Mutations in a nanobody directed at 7,8-dihydroneopterin aldolase

The target is 7,8-dihydroneopterin aldolase from a Lentisphaerota bacterium.

Target sequence: MDKIFIRDLTVMTVVGTLSHERLAPRPLILNVVMECPLQAAGVSDDLFKSVNYQEAAELLLELGRKSSFLLIEAFAENSAQLLLERFPLLESVTITVDKPRAIGSATAVAVEITRCRQN

Starting nanobody, numbered sequentially rather than by an antibody scheme: QVQLQESGGGLVQAGGSLRLSCAASERTSGILTDGWFRQGPGKEREFAAAIRWIGGSTYYADSVKGRFTISRDNDKNTVYLQMNSLKPDDTAVYYCAAARFFHRNGLSSAERYDYWGQGTQVTVSS

A model of the two together, with the target as the first chain:
């Protein structure tokens, strides 16, 4: 399946269960893989036959600003559902969410999920 | 914890208009959709309208499409339902609701919504 990547997108959001985490946004690093057929867009040079990755990134940034999930799993799930709703061409999306220094002796704690269009 | 309070209900003649308001006490984490449901006499609660917090897309039940408009005011934490061309069949208790998760499917299903208002009566007389 053809793929579009958004790599190392920094999203500022309130996330985490600790009391200090509830008070201010912190960075999450997102990696997004959008699976959809790209040939029709490629042969026609027509954005309407592809996924507008700038719009995809803007929606994820807006989700960060307007949400304050407890879990990075919830951020990942809601990111996937948002993109699948907005872009009917997507067959699947993989979201990796890194929480830098969530454990002091680790570079990051991360989750990765894949969600497919269903129905 | 979100507390939702509807206002703006009342008695109106057929063909008239009302605007319902739903004020939230605060916007909590993870609320991504606001909606309106209604329950007519002897009927089950049914979906009327919804608005997405992200992107601003709106959705309507077929029975109200073109007559009702859902909107929101981010500064006031308030969602509105403008109801025009009201019919006696629109008589119901109207409930506002909020969902914590982005549910791509089943937006019209009441079980998707986590917070509910107490309801406001709308009565449309002939």
């Amino acid at each position: 399946m053809d793929k579009i990547f958004i790599r190392d997108l920094t999203v500022m959001t309130v996330v985490g269960t600790l009391s200090h985490e509830r008070l201010a946004p912190r960075p999450l690093i997102l990696n997004v893989v959008m699976e959809c057929p790209l040939q029709a867009a490629g042969v026609s040079d027509d954005l309407f036959k592809s996924v507008n990755y700038q719009e995809a990134a803007e929606l994820l940034l807006e989700l960060g600003r307007k949400s304050s999930f407890l879990l990075i799993e919830a951020f990942a799930e809601n990111s996937a559902q948002l993109l699948l709703e907005r872009f009917p061409l997507l067959e699947s999306v993989t979201i990796t969410v890194d929480k830098p220094r969530a454990i002091g002796s680790a570079t990051a704690v991360a989750v990765e999920i894949t969600r497919c269009r269903q129905n | 914890q979100v507390q939702l309070q509807e206002s703006g209900g009342g008695l109106v003649q057929a063909g008239g208009s009302l605007r319902l308001s739903c004020a939230a006490s605060e916007r909590t984490s993870g609320i991504l959709t606001d909606g309106w449901f209604r329950q007519g006499p002897g009927k089950e609660r049914e979906f009327a309208a919804a608005i997405r917090w992200i992107g601003g897309s709106t959705y309507y039940a077929d029975s109200v499409k073109g007559r009702f408009t859902i909107s929101r005011d981010n500064d006031k934490n308030t969602v509105y339902l403008q109801m025009n061309s009201l019919k006696p069949d629109d008589t119901a208790v109207y409930y506002c609701a909020a969902a914590r998760f982005f549910h791509r499917n089943g937006l019209s299903s009441a079980e998707r919504y986590d917070y509910w208002g107490q309801g406001t009566q709308v009565t449309v007389s002939s």

All structures and outcomes here are computed predictions, with no measurements of binding behind them.

1. The first candidate carries I54→F in CDR2 and F101→Y in CDR3. I54 packs against the target's helical residues E62, L63, K66 and L82, while F101 only grazes target A74 and N78. Predicted affinity falls sharply from that of the starting design, and no reliable pose emerges. A ring may be too bulky at 54, though the added hydroxyl at 101 could share the blame.

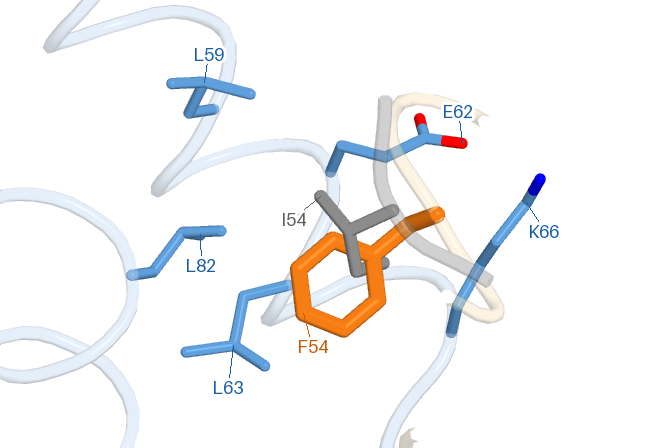
I54→F beside target L59, E62, L63, K66 and L82, with the old side chain gray, the new one orange and target residues blue. Dashes in these pictures mark polar contacts in a single prediction; a bond that most other predictions lack is treated as absent in the text.

2. G55→S alters a CDR2 glycine that brushes target L59 and E62, and N105→D a CDR3 residue with no steady contact. The modelled interface deteriorates badly, leaving the placement uncertain. There may be no room for a side chain at 55, but the new negative charge is not tested separately.

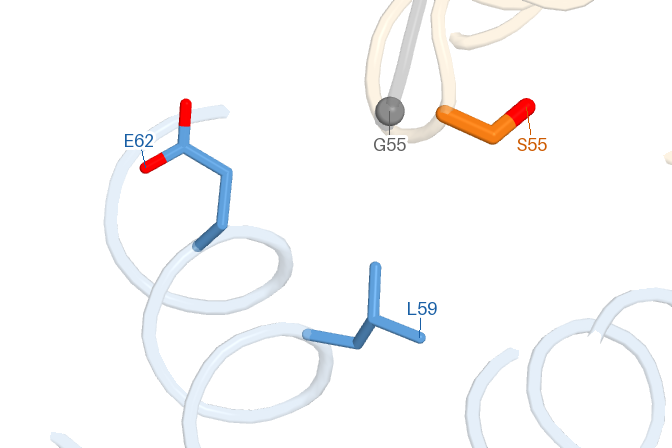
G55→S near target L59 and E62.

3. Next come G30→R and R104→S. G30, in CDR1, skims the target's S67–F69 loop. R104, in CDR3, hydrogen-bonds to target Q81 and packs on L84 and E85, close to the like charge of R117. Predicted affinity is lower, and the pose is unreliable. Serine may give up useful packing, or arginine may crowd the loop.

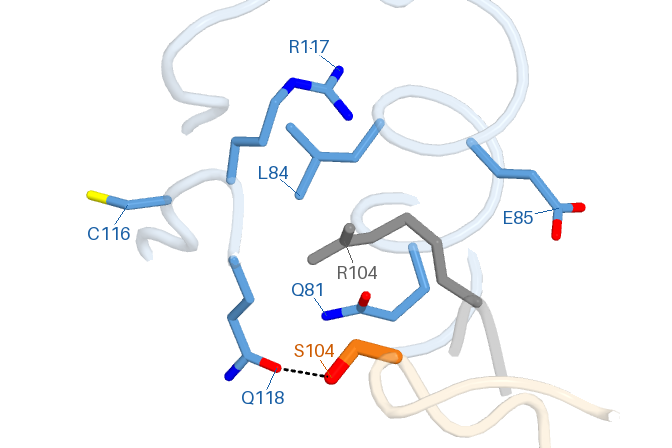
R104→S with target Q81, L84, E85 and C116–Q118.

4. I54→D changes only the isoleucine that rests on target E62, L63, K66 and L82. Predicted affinity falls steeply, with no dependable pose. The likely trouble is a carboxylate pressed against leucines and next to the acidic E62.

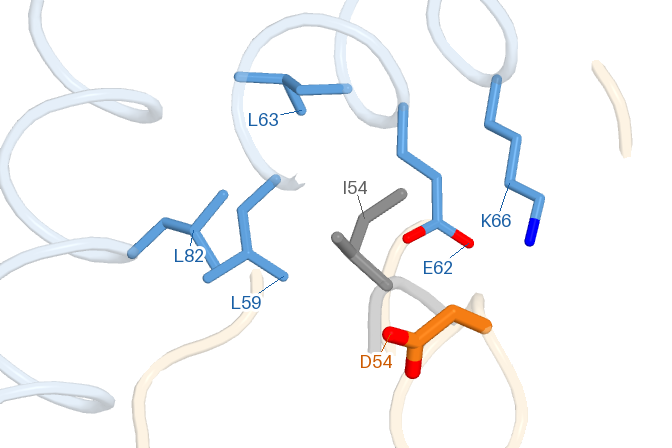
I54→D, laid onto the earlier pose, with target L59, E62, L63, K66 and L82.

5. Y59→W replaces the CDR2 tyrosine that hydrogen-bonds to target E85. The modelled interface deteriorates severely, and the nanobody cannot be placed with confidence. Tryptophan is larger and lacks the hydroxyl, so it probably cannot reproduce that bond. The starting design remains the best design so far.

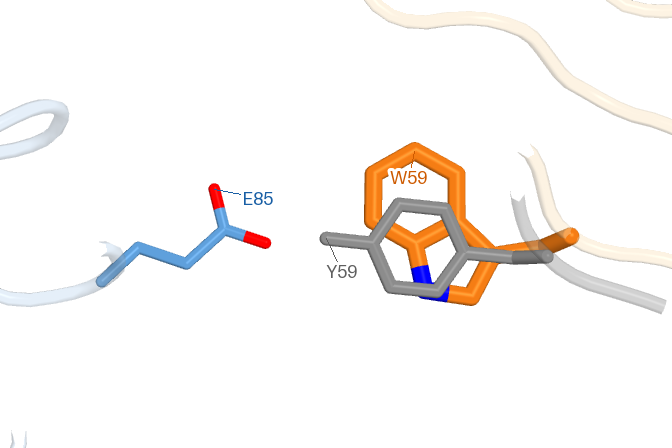
Y59→W beside target E85.

6. This candidate pairs W53→L, at a CDR2 residue lying against target K66, with R104→Y, at the arginine contacting target Q81, L84 and E85. Predicted affinity rises greatly, making this the best design so far. L53 still packs on K66. Y104 packs on target Q81, L84, E85 and R117, and hydrogen-bonds to Q81 through its own backbone and to the backbone of Q118. In CDR2, I54 now reaches target L59, and the G55 backbone bonds to target E62. Trading charge repulsion for ring packing plausibly helps, although either mutation could contribute.

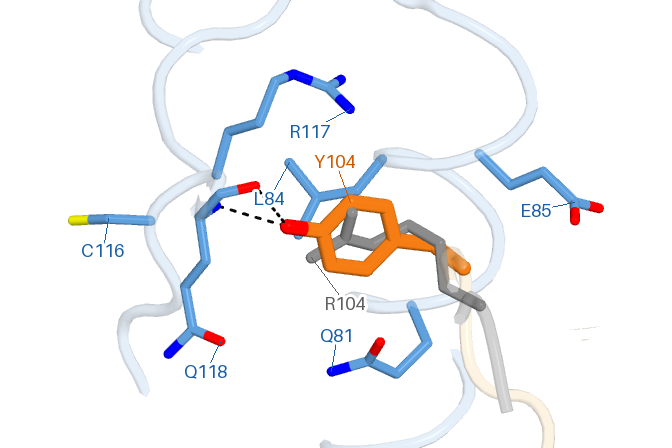
R104→Y with target Q81, L84, E85 and C116–Q118.

7. Y104→R restores the arginine while keeping L53, removing the ring that spans target Q81 to Q118. Predicted affinity is lower. Arginine still contacts Q81, L84 and E85, but loses the Q118 bond and the packing on R117, whose positive charge it again faces. Tyrosine therefore contributes in its own right, probably through both reach and neutrality.

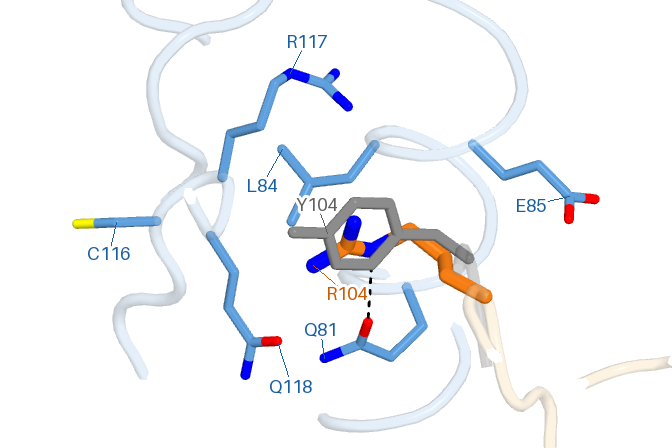
Y104→R with target Q81, L84, E85 and C116–Q118.

8. L107→H changes a CDR3 residue in only glancing contact with target E85. Predicted affinity is essentially unchanged, and the mutation is not kept. Histidine is just as marginal a contact, which suggests a tolerant position at the rim.

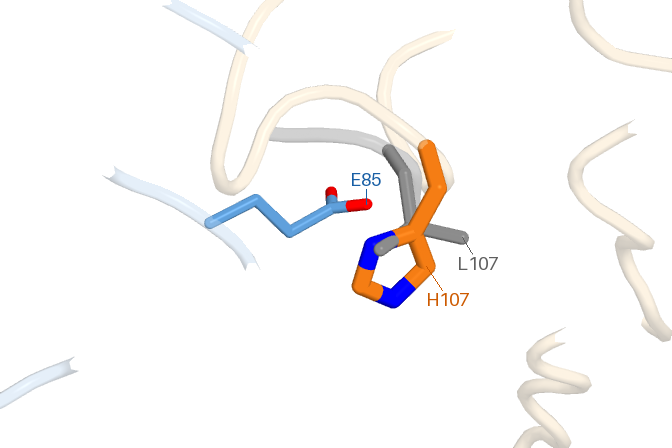
L107→H near target E85.

9. G55→D puts a side chain on the glycine whose backbone bonds to target E62. The modelled interface deteriorates drastically, with no trustworthy pose. Repulsion from E62 is plausible, but the neutral serine of candidate 2 also accompanied a large loss, so glycine's small size or backbone freedom may be what matters.

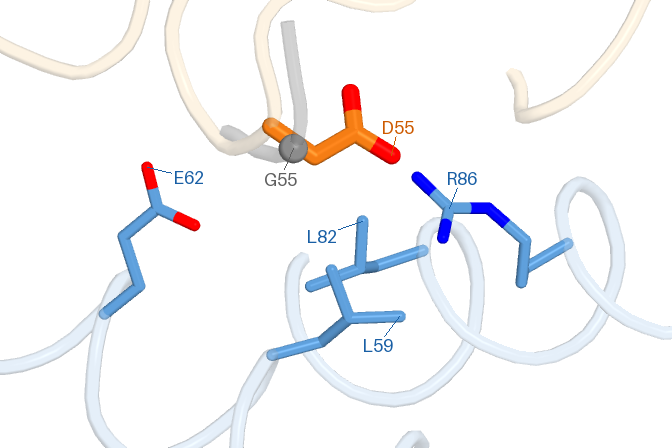
G55→D, laid onto the earlier pose, with target L59, E62, L82 and R86.

10. L53→G removes the side chain lying on target K66, and Y104→I replaces the ring that reaches target R117 and Q118. Predicted affinity is much lower. The backbones of G53 and G30 gain hydrogen bonds to K66, but G55 loses its bond to target E62. I104 packs on target Q81, L84 and E85 without hydrogen bonds and falls short of R117. The new backbone bonds apparently cannot make up for these losses.

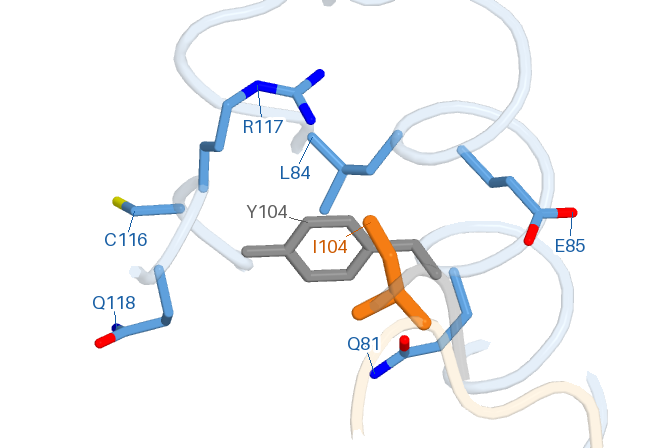
Y104→I with target Q81, L84, E85 and C116–Q118.

11. Here L53→D, S57→N, Y59→F and Y104→F come together. L53 packs on target K66, S57 has no steady partner, and the tyrosines bond to target E85 and to Q81 and Q118, respectively. Predicted affinity falls a long way. D53 makes a backbone bond to K66 and F101 settles on target F69, but N57 and F59 merely brush E85. F104 keeps only its packing on Q81 and E85, and the G55 bond disappears. The missing hydroxyls are reasonable suspects, though neither is isolated.

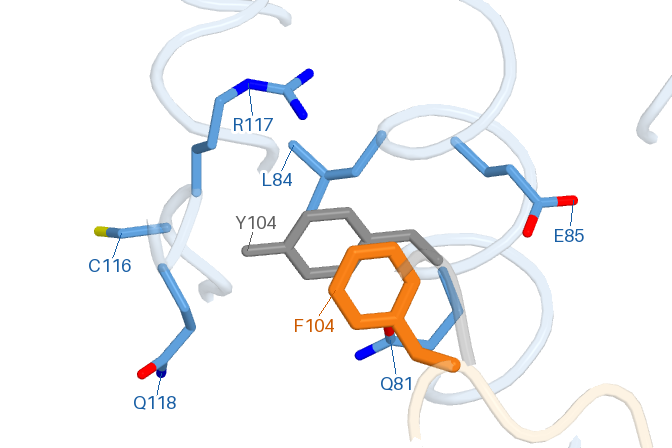
Y104→F with target Q81, L84, E85 and C116–Q118.

12. F102→I alters a CDR3 residue that packs on target Q81, L82 and E85 and bonds through its backbone to N78. The modelled interface improves, and this becomes the best design so far. I102 retains the N78 bond and the packing on Q81 and L82 but lets go of E85, while neighboring F101 now packs on target F69. A compact, branched side chain may fit the helix better and let the loop settle.

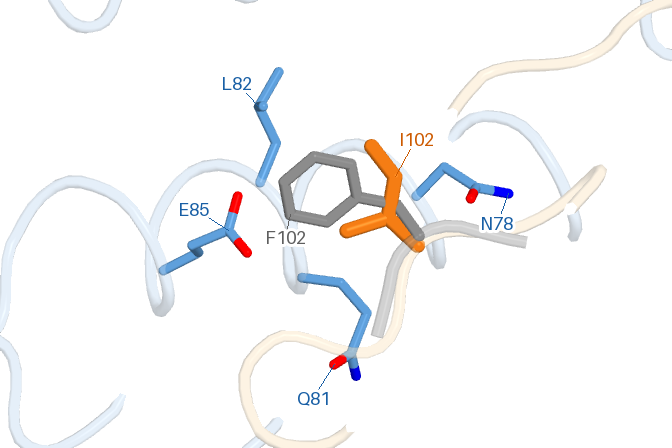
F102→I with target N78, Q81, L82 and E85.

13. The next candidate combines R52→L, F101→A, I102→Y and Y104→V. R52, in CDR2, forms a salt bridge with target E85. The others pack on the target, F101 on F69, I102 on Q81 and L82, and Y104 from Q81 to R117. Predicted affinity is far lower. L52 touches E85 but cannot pair with its charge, A101 barely reaches F69, and Y102 trades packing on Q81 for N78. V104 contacts only Q81 and E85, and G55 loses its bond. The lost polar interactions probably matter, but no single mutation can be blamed.

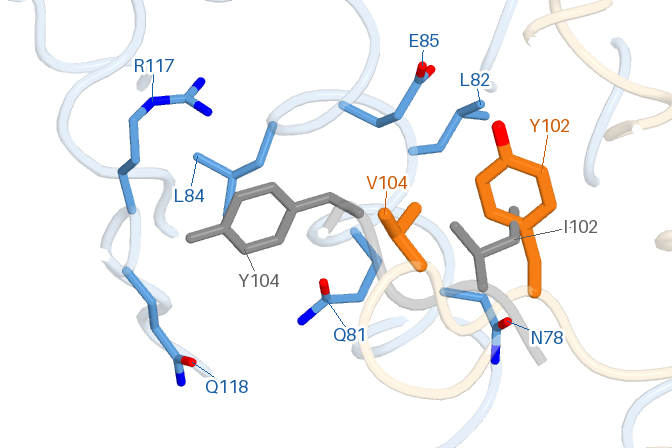
Y104→V and I102→Y with target N78, Q81, L82, L84, E85, R117 and Q118.

14. G30→T changes a CDR1 glycine that now has no steady contact. Predicted affinity stays about level, so the mutation is not retained. T30 only grazes target S68 and L32 gains packing on target N78, apparently too little to matter.

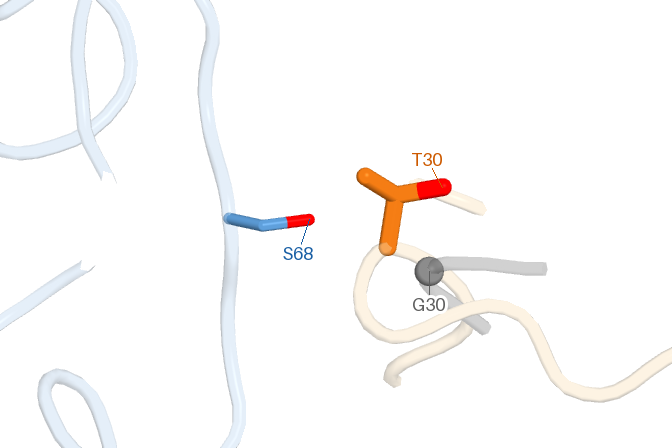
G30→T near target S68.

15. R52→N, F101→V, I102→Q and N105→T replace the salt-bridge partner of target E85, the ring on target F69, the isoleucine on target Q81 and L82, and a light contact with target Q118. The modelled interface deteriorates greatly and the pose shifts. V101 still packs on F69, but N52 and T105 have no steady contact, and Q102 keeps only the backbone bond to N78. L32 moves onto target K66, S67 and F69, while G55 and Y59 lose their hydrogen bonds and I54 leaves target L59. Losing the salt bridge and the hydrophobic packing together may let the nanobody slide.

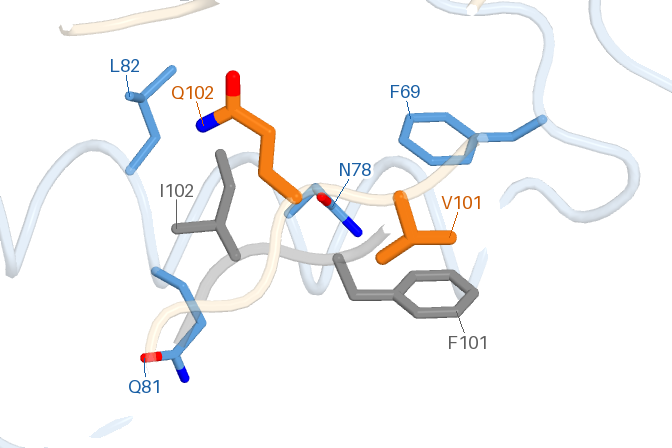
I102→Q and F101→V with target F69, N78, Q81 and L82.

16. This candidate carries G30→T, R100→K, F101→A and L107→V. G30 lacks a steady contact, R100 grazes target F69, F101 packs on it, and L107 brushes target E85. Predicted affinity rises, and all the mutations are kept. T30 packs on target S67 and hydrogen-bonds to both the side chain and backbone of S68, while L32 packs on target F69 and N78. K100 and A101 touch the target only lightly, and V107 has no steady contact. Since G30→T alone made little difference, removing the F101 ring may give CDR1 room to approach, though that is not tested separately.

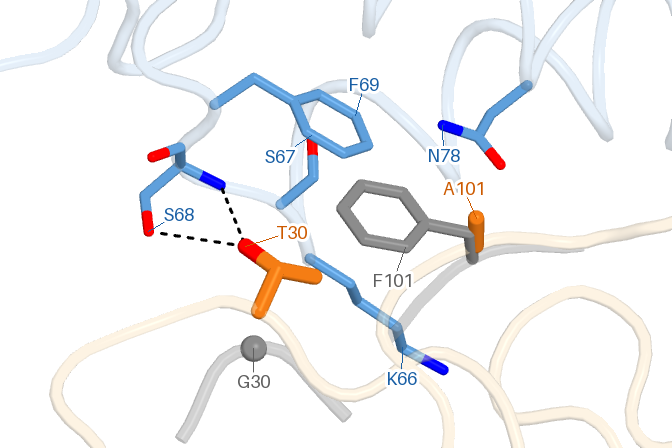
G30→T and F101→A with target K66–F69 and N78.

Candidate 16 is the best design overall, with a confidently modelled interface and much higher predicted affinity than the start. It carries G30→T, W53→L, R100→K, F101→A, F102→I, R104→Y and L107→V.

Final sequence: QVQLQESGGGLVQAGGSLRLSCAASERTSTILTDGWFRQGPGKEREFAAAIRLIGGSTYYADSVKGRFTISRDNDKNTVYLQMNSLKPDDTAVYYCAAAKAIHYNGVSSAERYDYWGQGTQVTVSS

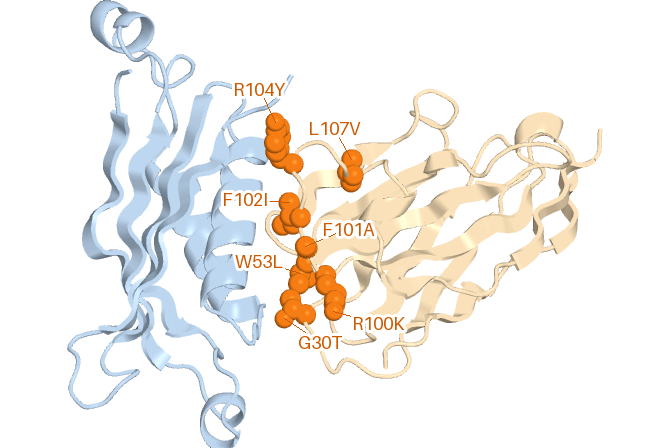
The final complex, with the target pale blue, the nanobody pale orange and side chains that differ from the start as orange spheres.

Against this target's helical face, the predictions favor branched hydrophobic side chains: I54 among target L59, E62, L63, K66 and L82, and I102 on target Q81 and L82, with L53 resting on target K66. They favor glycine at 55 beside target E62, R52 and Y59 as polar partners for target E85, and a tyrosine at 104 that reaches from target Q81 to R117 and Q118. At the target's S67–F69 loop, T30 supplies hydrogen bonds and L32 packing, a gain seen only alongside the CDR3 mutations that include a small residue at 101.

The predictions argue against aspartate at 54 or 55, tryptophan at 59, and arginine at 104, facing target R117. Shortening residue 104, removing the tyrosine hydroxyls or replacing R52 also looks unfavorable, although those changes were tried only in combinations.